# Shaping a nanobody against the transposase InsK

Our target is InsK, a bacterial insertion-sequence transposase, and the chain we are looking at may be just one domain of it.

Here is the target: MGRKPRTRLKRTPIEGGKRERRKTEIVQELMTEFSLDLLLKAIKLARWTYYYHLKQLDKTDKDQELKAEIQSIFIEHKGNYGYRRIYLELRNRGYLVNHKRVQGLMKVLNLQAKMRQKRK

And here is our starting binder, a nanobody of 120 residues: DVQLVESGGGLVQAGGSLGLSCAASGTISSDYNAGWYRQAPGKQREMVATSFSDGGTEYADSAKGRFTISRDNAKNTVYLQMNSLKPEDTAVYYCNYQENIDDYYYYEYWGQGTQVTVSS

Backbone model:
């Protein structure tokens, strides 16, 4: 699978403009009909800007769902699961997020596992 | 692109041991989780063991105490030592790599699978 371009423009705003976010949404909608390269050229959107905003859109939606699911899994296993186990269970449930994000969200939710010590 | 080269499967008698290995060829960052999943006929694929990029490991309950996962970061290779094998360990074993990109995304790679058959 391909990787993002390695070179980033040094002063590109992290938040991005409302215009660039909207352009990204339009490209996503039209990719079923046109190639990505054609769309980016036509709408005058840099490829790295597209990937940046695509990630931002996905992160917002995923955070809302992930917090609820993490809490559910944590409660279901009586607080015995740490972030690695919760990450693996999330994968079983079809969530494709990095285990480091799971760890971060558990910290935000003030969830702390104690039970990994049983094996030592 | 990255390809996984699995080896080590085969037929073994109950109580025996078998070692699996999986090497990632091509360019991959050092920030990856790697492990093994298995699927028996008519069953869902399940995690067996995962080695996390931060050095942690997780095992399925059915594997704890019998299986040991290890890795060689210099060779981008993950190993699964399976001891005290039982007929219920019979399955196709799939190597899985998760190359972490950022907090939310990872590239995922799967091996083609190797058959492990444990006879009674």
């Amino acid at each position: 699978m391909g990787r993002k371009p390695r070179t980033r423009l040094k002063r590109t705003p992290i938040e991005g403009g409302k215009r660039e976010r909207r352009k990204t949404e339009i490209v996503q909608e039209l990719m079923t009909e046109f190639s990505l390269d054609l769309l980016l050229k036509a709408i005058k959107l840099a490829r790295w800007t597209y990937y940046y905003h695509l990630k931002q859109l996905d992160k917002t939606d995923k955070d809302q769902e992930l917090k609820a699911e993490i809490q559910s899994i944590f409660i279901e296993h009586k607080g015995n699961y740490g972030y690695r186990r919760i990450y693996l269970e999330l994968r079983n449930r079809g969530y494709l997020v990095n285990h480091k994000r799971v760890q971060g969200l558990m910290k935000v939710l003030n969830l702390q596992a104690k039970m990994r010590q049983k094996r030592k | 692109d990255v390809q996984l080269v699995e080896s080590g499967g085969g037929l073994v008698q109950a109580g025996g041991s078998l070692g699996l290995s999986c090497a990632a060829s091509g360019t991959i960052s050092s920030d990856y989780n790697a492990g093994w999943y298995r699927q028996a006929p008519g069953k869902q694929r399940e995690m067996v063991a995962t080695s996390f990029s931060d050095g942690g490991t997780e095992y399925a309950d059915s594997a704890k105490g019998r299986f040991t996962i290890s890795r060689d970061n210099a060779k981008n290779t993950v190993y699964l030592q399976m001891n005290s094998l039982k007929p219920e360990d019979t399955a196709v074993y799939y190597c899985n790599y998760q190359e972490n990109i950022d907090d939310y995304y990872y590239y995922e790679y799967w091996g083609q699978g190797t058959q492990v058959t444990v006879s009674s």

The site is a largely helical patch of the target, from Tyr83 to Arg101, with Leu96, Val97 and Asn98 in a loop between its helical parts. Numbering runs sequentially along each chain, with no antibody scheme. Every structure and binding outcome here is a computed prediction, and none is measured in an assay.

In this design run, a script chooses the changes. Each candidate is compared with the parent sequence, meaning the best design so far.

## The CDR3 and CDR2 loops

We begin in the binder's CDR3 with p.Tyr106Phe. Predicted binding holds. The change removes a hydroxyl and keeps the ring, but neither the starting design nor this candidate can be placed reliably on the target, so we have no contacts to interpret. The parent sequence stays.

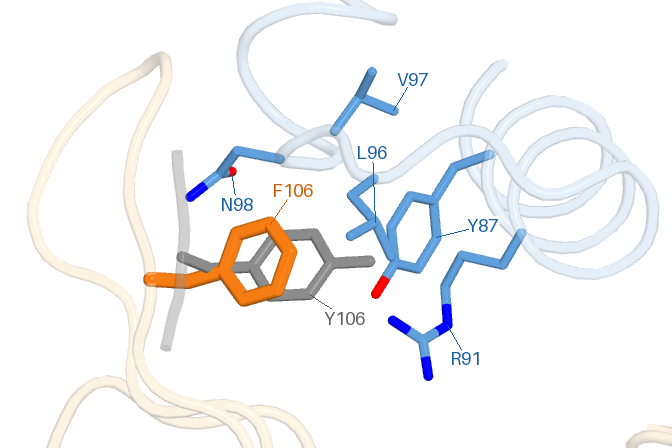
Here is p.Tyr106Phe, with the old side chain in gray, the new one in orange, and target residues Tyr87, Arg91, Leu96, Val97 and Asn98 in blue. Here and below, any dashes link polar atoms that lie close in one sampled model; the text counts only contacts that most of the models share.

Over in CDR2, we have p.Phe52Leu. Per the run's predictions, it appears to compromise binding. A flat ring becomes a smaller, branched side chain. With no trustworthy pose on either side, I can't tell you what is lost, and we keep phenylalanine.

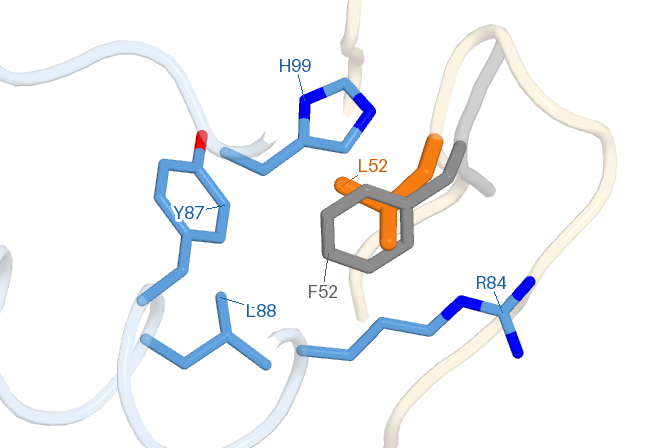
The change p.Phe52Leu is shown with target Arg84, Tyr87, Leu88 and His99.

Back in CDR3, take p.Tyr106Leu. Predicted binding strength seems level with the parent sequence, which we retain. The aromatic ring looks dispensable for now, though the binder's placement is still uncertain.

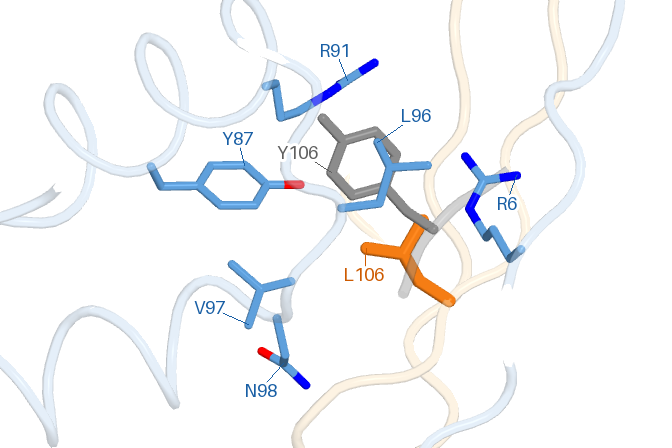
Here p.Tyr106Leu appears with target residues including Tyr87, Arg91 and Leu96.

A little further along CDR3 comes p.Glu108His. Modelled binding worsens. Giving up a negative charge may be costly against a target so rich in arginine and lysine, but there is no dependable pose to support that inference. Glutamate stays.

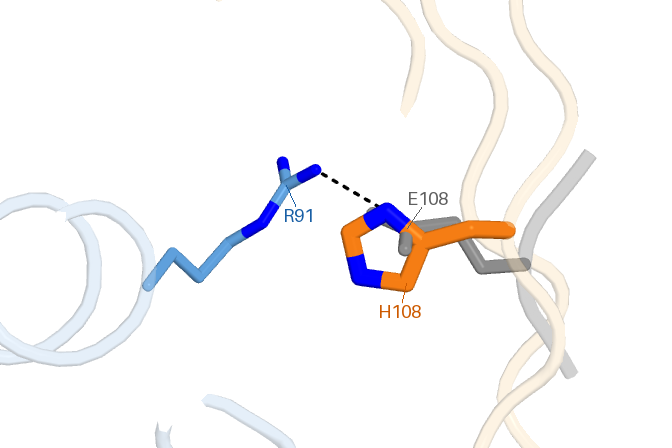
This view shows p.Glu108His and target Arg91.

Now consider p.Tyr105Thr, also in CDR3. It appears to boost predicted binding, and this candidate becomes the parent sequence. The binder now settles into a pose we can read, yet its new threonine makes no consistent contact with the target. Perhaps a smaller side chain lets the loop adopt a shape that the bulky tyrosine hinders.

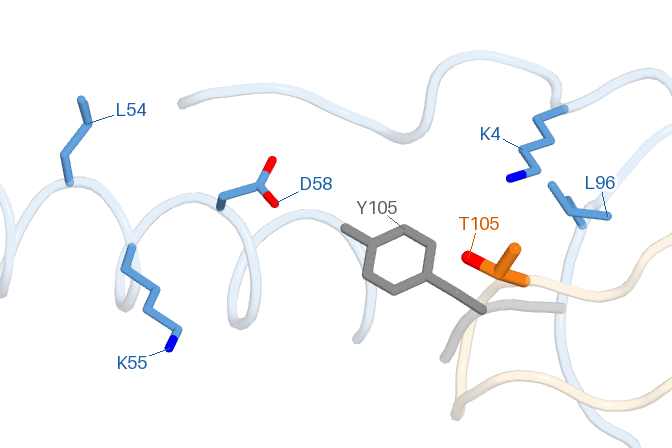
We see p.Tyr105Thr with target Lys4, Leu54, Lys55, Asp58 and Leu96.

## CDR2 and the helix around target Arg84

With Thr105 in the binder, we turn to p.Asp54Asn in CDR2. Computed binding strength seems lower than for the parent sequence. The binder's Asp54 forms a hydrogen bond to target Tyr83 and a salt bridge with target Arg84. Asparagine has nearly the same shape but no charge, and with it the pose becomes uncertain. That suggests the charge matters, and we keep aspartate.

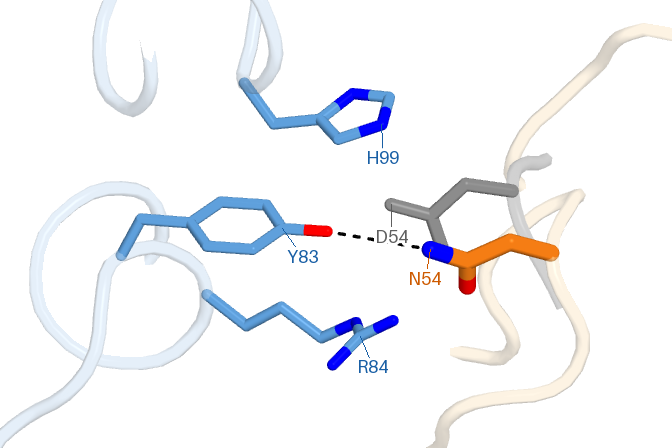
The change p.Asp54Asn is drawn with target Tyr83, Arg84 and His99.

Next, p.Phe52Leu comes up again, on our new parent sequence. Predicted binding worsens. This time we can see that the binder's Phe52 rests against target Arg84, Tyr87, Leu88 and His99, whereas the leucine candidate has no reliable placement and is dropped. Leucine is hydrophobic too, so its shape may be the difficulty.

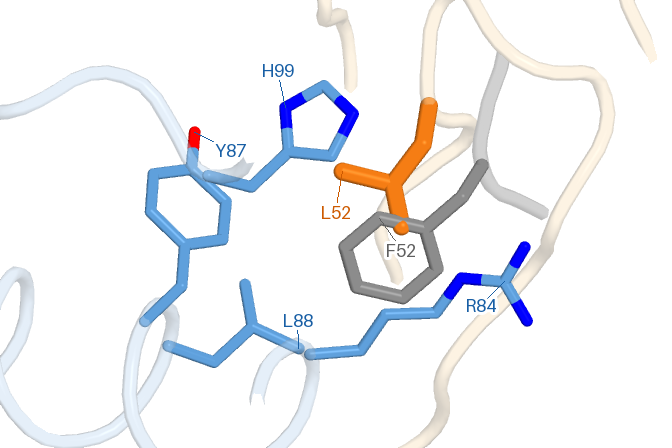
Target Arg84, Tyr87, Leu88 and His99 accompany p.Phe52Leu in this view.

Nearby in CDR2 is p.Thr50Ile. In the prediction, it appears to be neutral. Either side chain only grazes target Leu88, so the extra hydrophobic surface seems to find little use. Elsewhere, the binder's Tyr106 loses its hydrogen bond and packing with target Arg91, at no evident net cost. We stay with threonine.

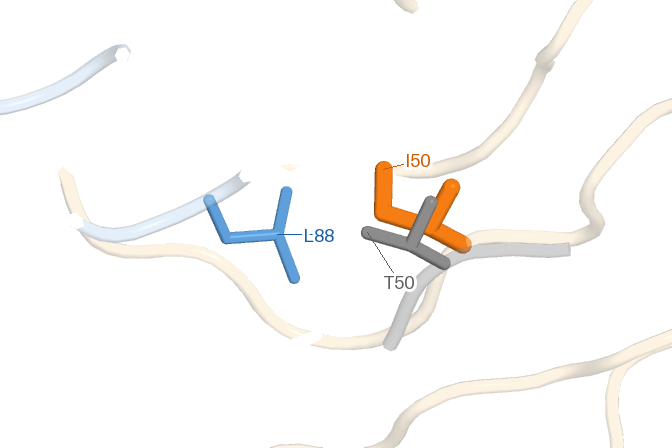
Here is p.Thr50Ile with target Leu88.

What about p.Phe52Ala? Predicted binding strength seems far lower than for the parent sequence. A methyl group presumably cannot cover the surface that the ring occupies between target Arg84, Tyr87, Leu88 and His99, and the binder no longer has a clear pose. We set this candidate aside.

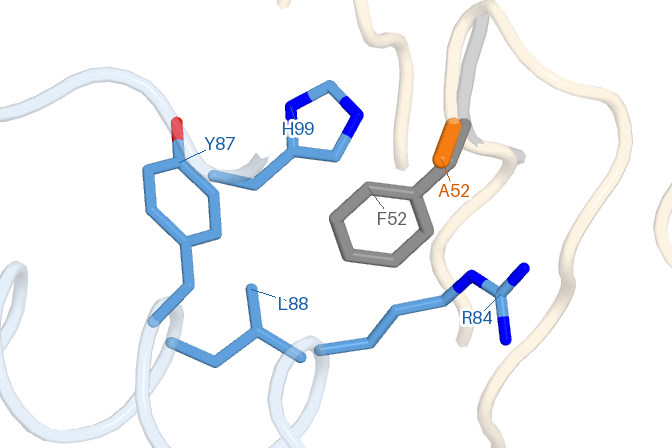
The p.Phe52Ala candidate is laid onto the earlier design's pose, with target Arg84, Tyr87, Leu88 and His99.

## The CDR loops around target Arg91 and His99

We return to CDR3 for p.Tyr107Asn. Modelled binding improves, and we carry the change forward. The tyrosine only brushes target Lys4, and the asparagine has no persistent partner. Meanwhile, target Arg91 trades its hydrogen bond with binder Tyr106 for one with binder Gln98. I would infer an indirect benefit, through how the loop sits.

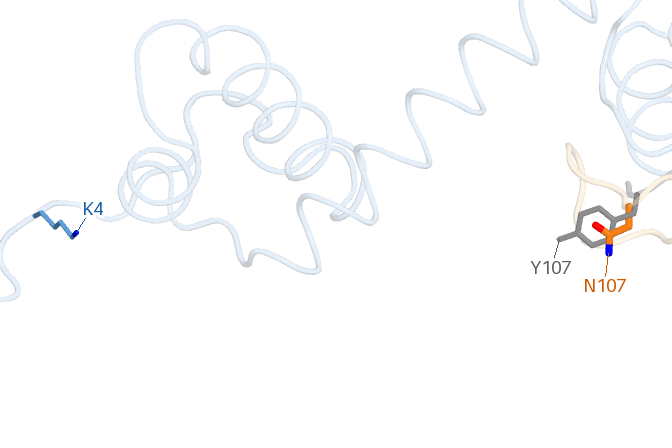
This close-up shows p.Tyr107Asn with target Lys4.

Then p.Thr105Tyr restores a starting residue in CDR3. Per the run, it appears to compromise predicted binding, so threonine stays. Unlike threonine, the tyrosine finds a hydrogen bond, to target Asp58. But the binder loses the Gln98 hydrogen bond to target Arg91, the backbone pairing of Asp103 with target Asn98, and the packing of Tyr104 against target Leu66. A local gain can apparently cost more along the rest of the loop.

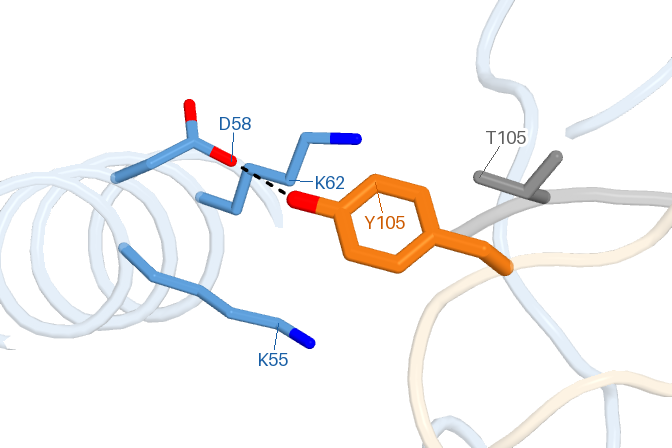
We see p.Thr105Tyr with target Lys55, Asp58 and Lys62.

In CDR2, the next candidate carries p.Phe52Lys. Computed binding strength seems far lower than for the parent sequence. The ring's packing against target Arg84, Tyr87, Leu88 and His99 gives way to an unresolved pose. A flexible, positive side chain is probably a poor match for a partly hydrophobic patch beside an arginine. Phenylalanine remains.

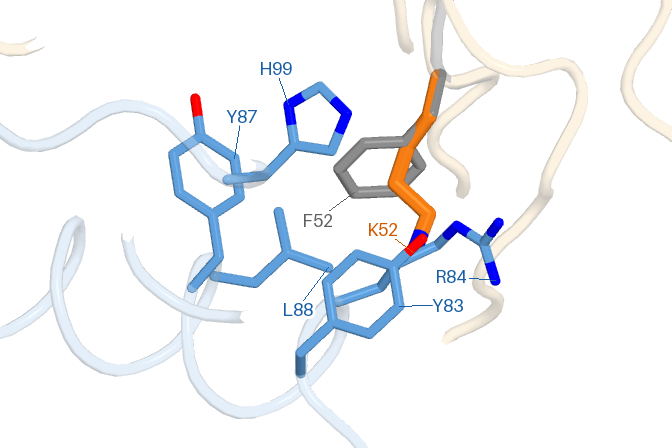
The p.Phe52Lys candidate is laid onto the earlier design's pose, with target Tyr83, Arg84, Tyr87, Leu88 and His99.

Now two changes arrive together, in CDR1 and CDR3: p.Asn33Asp + p.Tyr106Phe. Predicted binding improves, and both enter the parent sequence. Binder position 33 keeps its hydrogen bond to target His99, now with a negative charge that may suit this basic site. Binder position 106 extends its packing from target Leu96 to Val97 and Asn98 as well.

Other contacts shift too. The binder's Met47 gains a backbone hydrogen bond to target Asn92, and its Thr50 settles against target Leu88. Its Gln98 leaves target Arg91 to bond with the backbone of target Val97, while its Asp103 loses the backbone pairing with target Asn98. From this candidate alone, we can't assign the credit to either change.

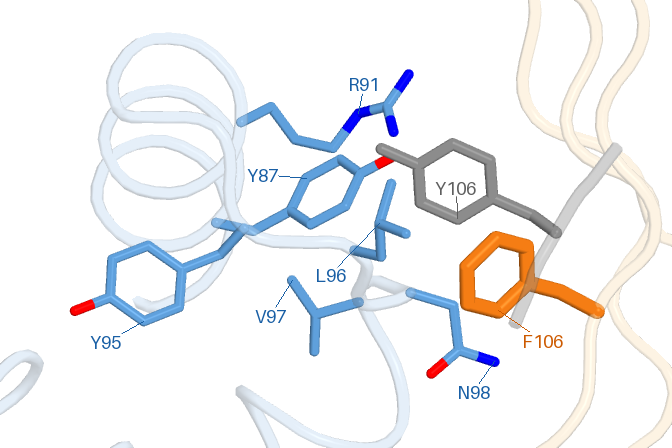
Of the pair, p.Tyr106Phe is shown, with target Tyr87, Arg91, Tyr95, Leu96, Val97 and Asn98.

Staying in CDR3, we come to p.Tyr104Lys. It appears to boost modelled binding, and we adopt it. The tyrosine hydrogen-bonds to target Asp63 and lies against both that residue and target Arg101. The lysine keeps only the Arg101 packing and sits near target Lys59, a like charge. Binder Gln98 does gain packing against target Tyr87, but these contacts don't really explain the improvement.

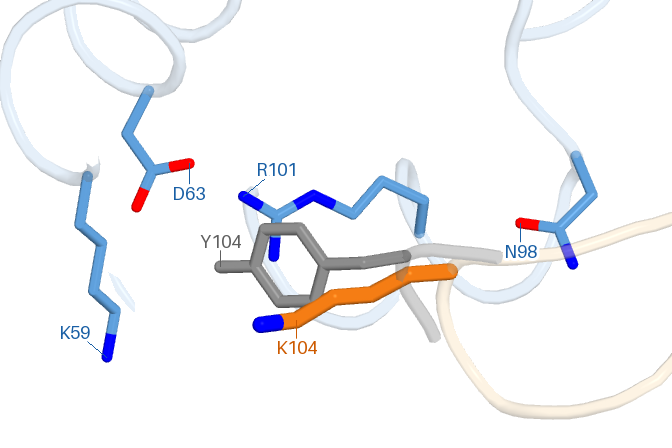
Here p.Tyr104Lys appears with target Lys59, Asp63, Asn98 and Arg101.

## The face around target Leu88 and the neighbouring loop

On that parent sequence, we try p.Phe52Val in CDR2. Predicted binding strength seems level, so phenylalanine stays. Valine still meets target Arg84, Tyr87 and His99, though not Leu88. The binder's Met47 gains packing against target Tyr87 and Arg91, and its Asp33 bonds to the backbone of target His99. In exchange, binder Thr50 and Glu58 lose their packing against target Leu88, and Glu58 loses its salt bridge with target Arg85.

So size alone can't account for binder position 52, since valine is smaller than leucine. Its branching may fit better, or this later parent sequence may be more forgiving.

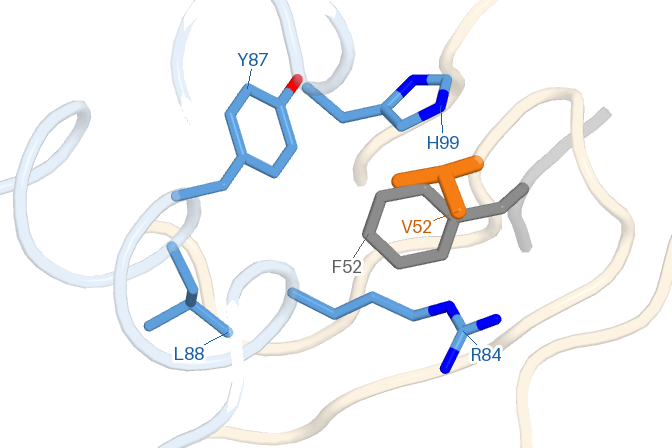
The change p.Phe52Val is shown with target Arg84, Tyr87, Leu88 and His99.

In CDR3, we have p.Thr105Ser. Computed binding holds, and the parent sequence is unchanged. Both side chains make only glancing contact with target Asn98. Threonine's extra methyl seems unimportant, which fits the idea that this position does well with something small.

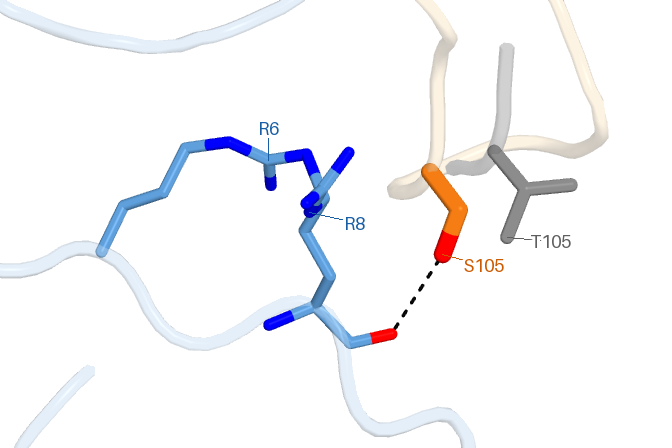
This view shows p.Thr105Ser with target Arg6 and Arg8.

Now look at p.Glu58Ile in CDR2. Per the run's predictions, it appears to boost binding, and it joins the parent sequence. Both side chains lie against target Arg84, Arg85 and Leu88, but isoleucine gives up the salt bridge with Arg85. Binder Met47 gains packing against target Tyr87 and Arg91. Binder Thr50 and Phe52 lose theirs against target Leu88, as does binder Gln98 against target Tyr87.

Why might that trade pay? Arginine has a hydrocarbon stem, and next to a leucine those stems can offer a fairly greasy surface. Covering it may be worth more than the salt bridge.

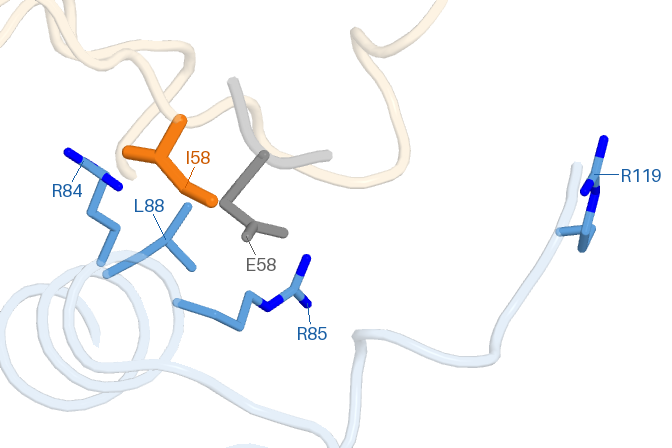
We see p.Glu58Ile with target Arg84, Arg85, Leu88 and Arg119.

With p.Phe106Tyr, the hydroxyl returns to this CDR3 ring. Predicted binding strength seems level with the parent sequence, so we keep phenylalanine. Tyrosine preserves the packing against target Leu96, Val97 and Asn98 and adds a hydrogen bond to the Val97 backbone, without evident benefit. This hints that p.Asn33Asp drives the earlier paired gain, although that change is never tested alone.

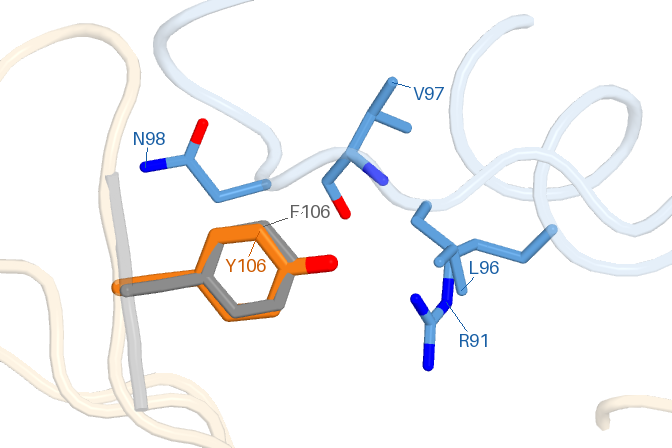
Here is p.Phe106Tyr with target Arg91, Leu96, Val97 and Asn98.

## The whole interface

The best design overall carries p.Asn33Asp + p.Glu58Ile + p.Tyr104Lys + p.Tyr105Thr + p.Tyr106Phe + p.Tyr107Asn. Its predicted binding is far better than the starting design's, with moderate confidence in the modelled interface.

Here is its sequence: DVQLVESGGGLVQAGGSLGLSCAASGTISSDYDAGWYRQAPGKQREMVATSFSDGGTIYADSAKGRFTISRDNAKNTVYLQMNSLKPEDTAVYYCNYQENIDDKTFNEYWGQGTQVTVSS

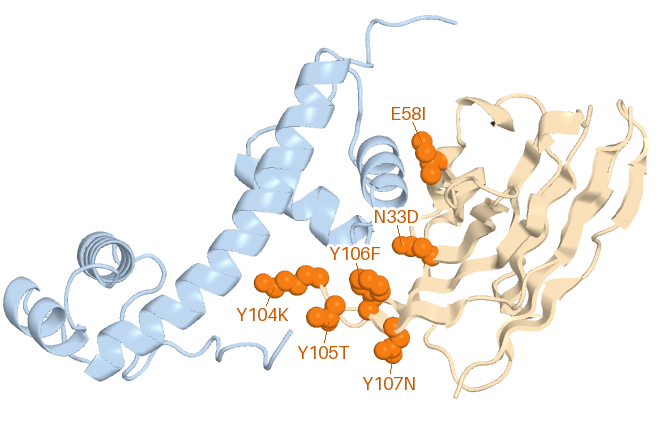
The whole final complex shows the target in pale blue and the binder in pale orange, with side chains that differ from the start as orange spheres.

So what does this target want? The predictions favor hydrophobic packing against its helical face, from binder Met47 in the framework and Phe52 and Ile58 in CDR2. Phenylalanine is the best-supported choice at position 52, with valine tolerated in a later parent sequence. Against the target's loop, either phenylalanine or tyrosine serves at binder position 106.

Around that packing, the predictions favor well-placed acids, especially binder Asp54, paired with target Arg84, and binder Glu108, paired with target Arg91. Binder Asp33, at target His99, probably helps too. The final model also has salt bridges from binder Asp31 and Asp61 to target Lys100 and Arg85 respectively, and hydrogen bonds from binder Tyr37, Gln98, Asn100 and the CDR3 backbone, though no candidate changes the residues involved.

In the binder's CDR3, the predictions prefer lysine at 104, a small threonine or serine at 105, and asparagine at 107, each over tyrosine. They argue against leucine at binder position 52, strongly against alanine or lysine there, and against removing the negative charge at 54 or 108. And they caution against answering every target arginine with an acid, because at binder position 58 they favor isoleucine over glutamate.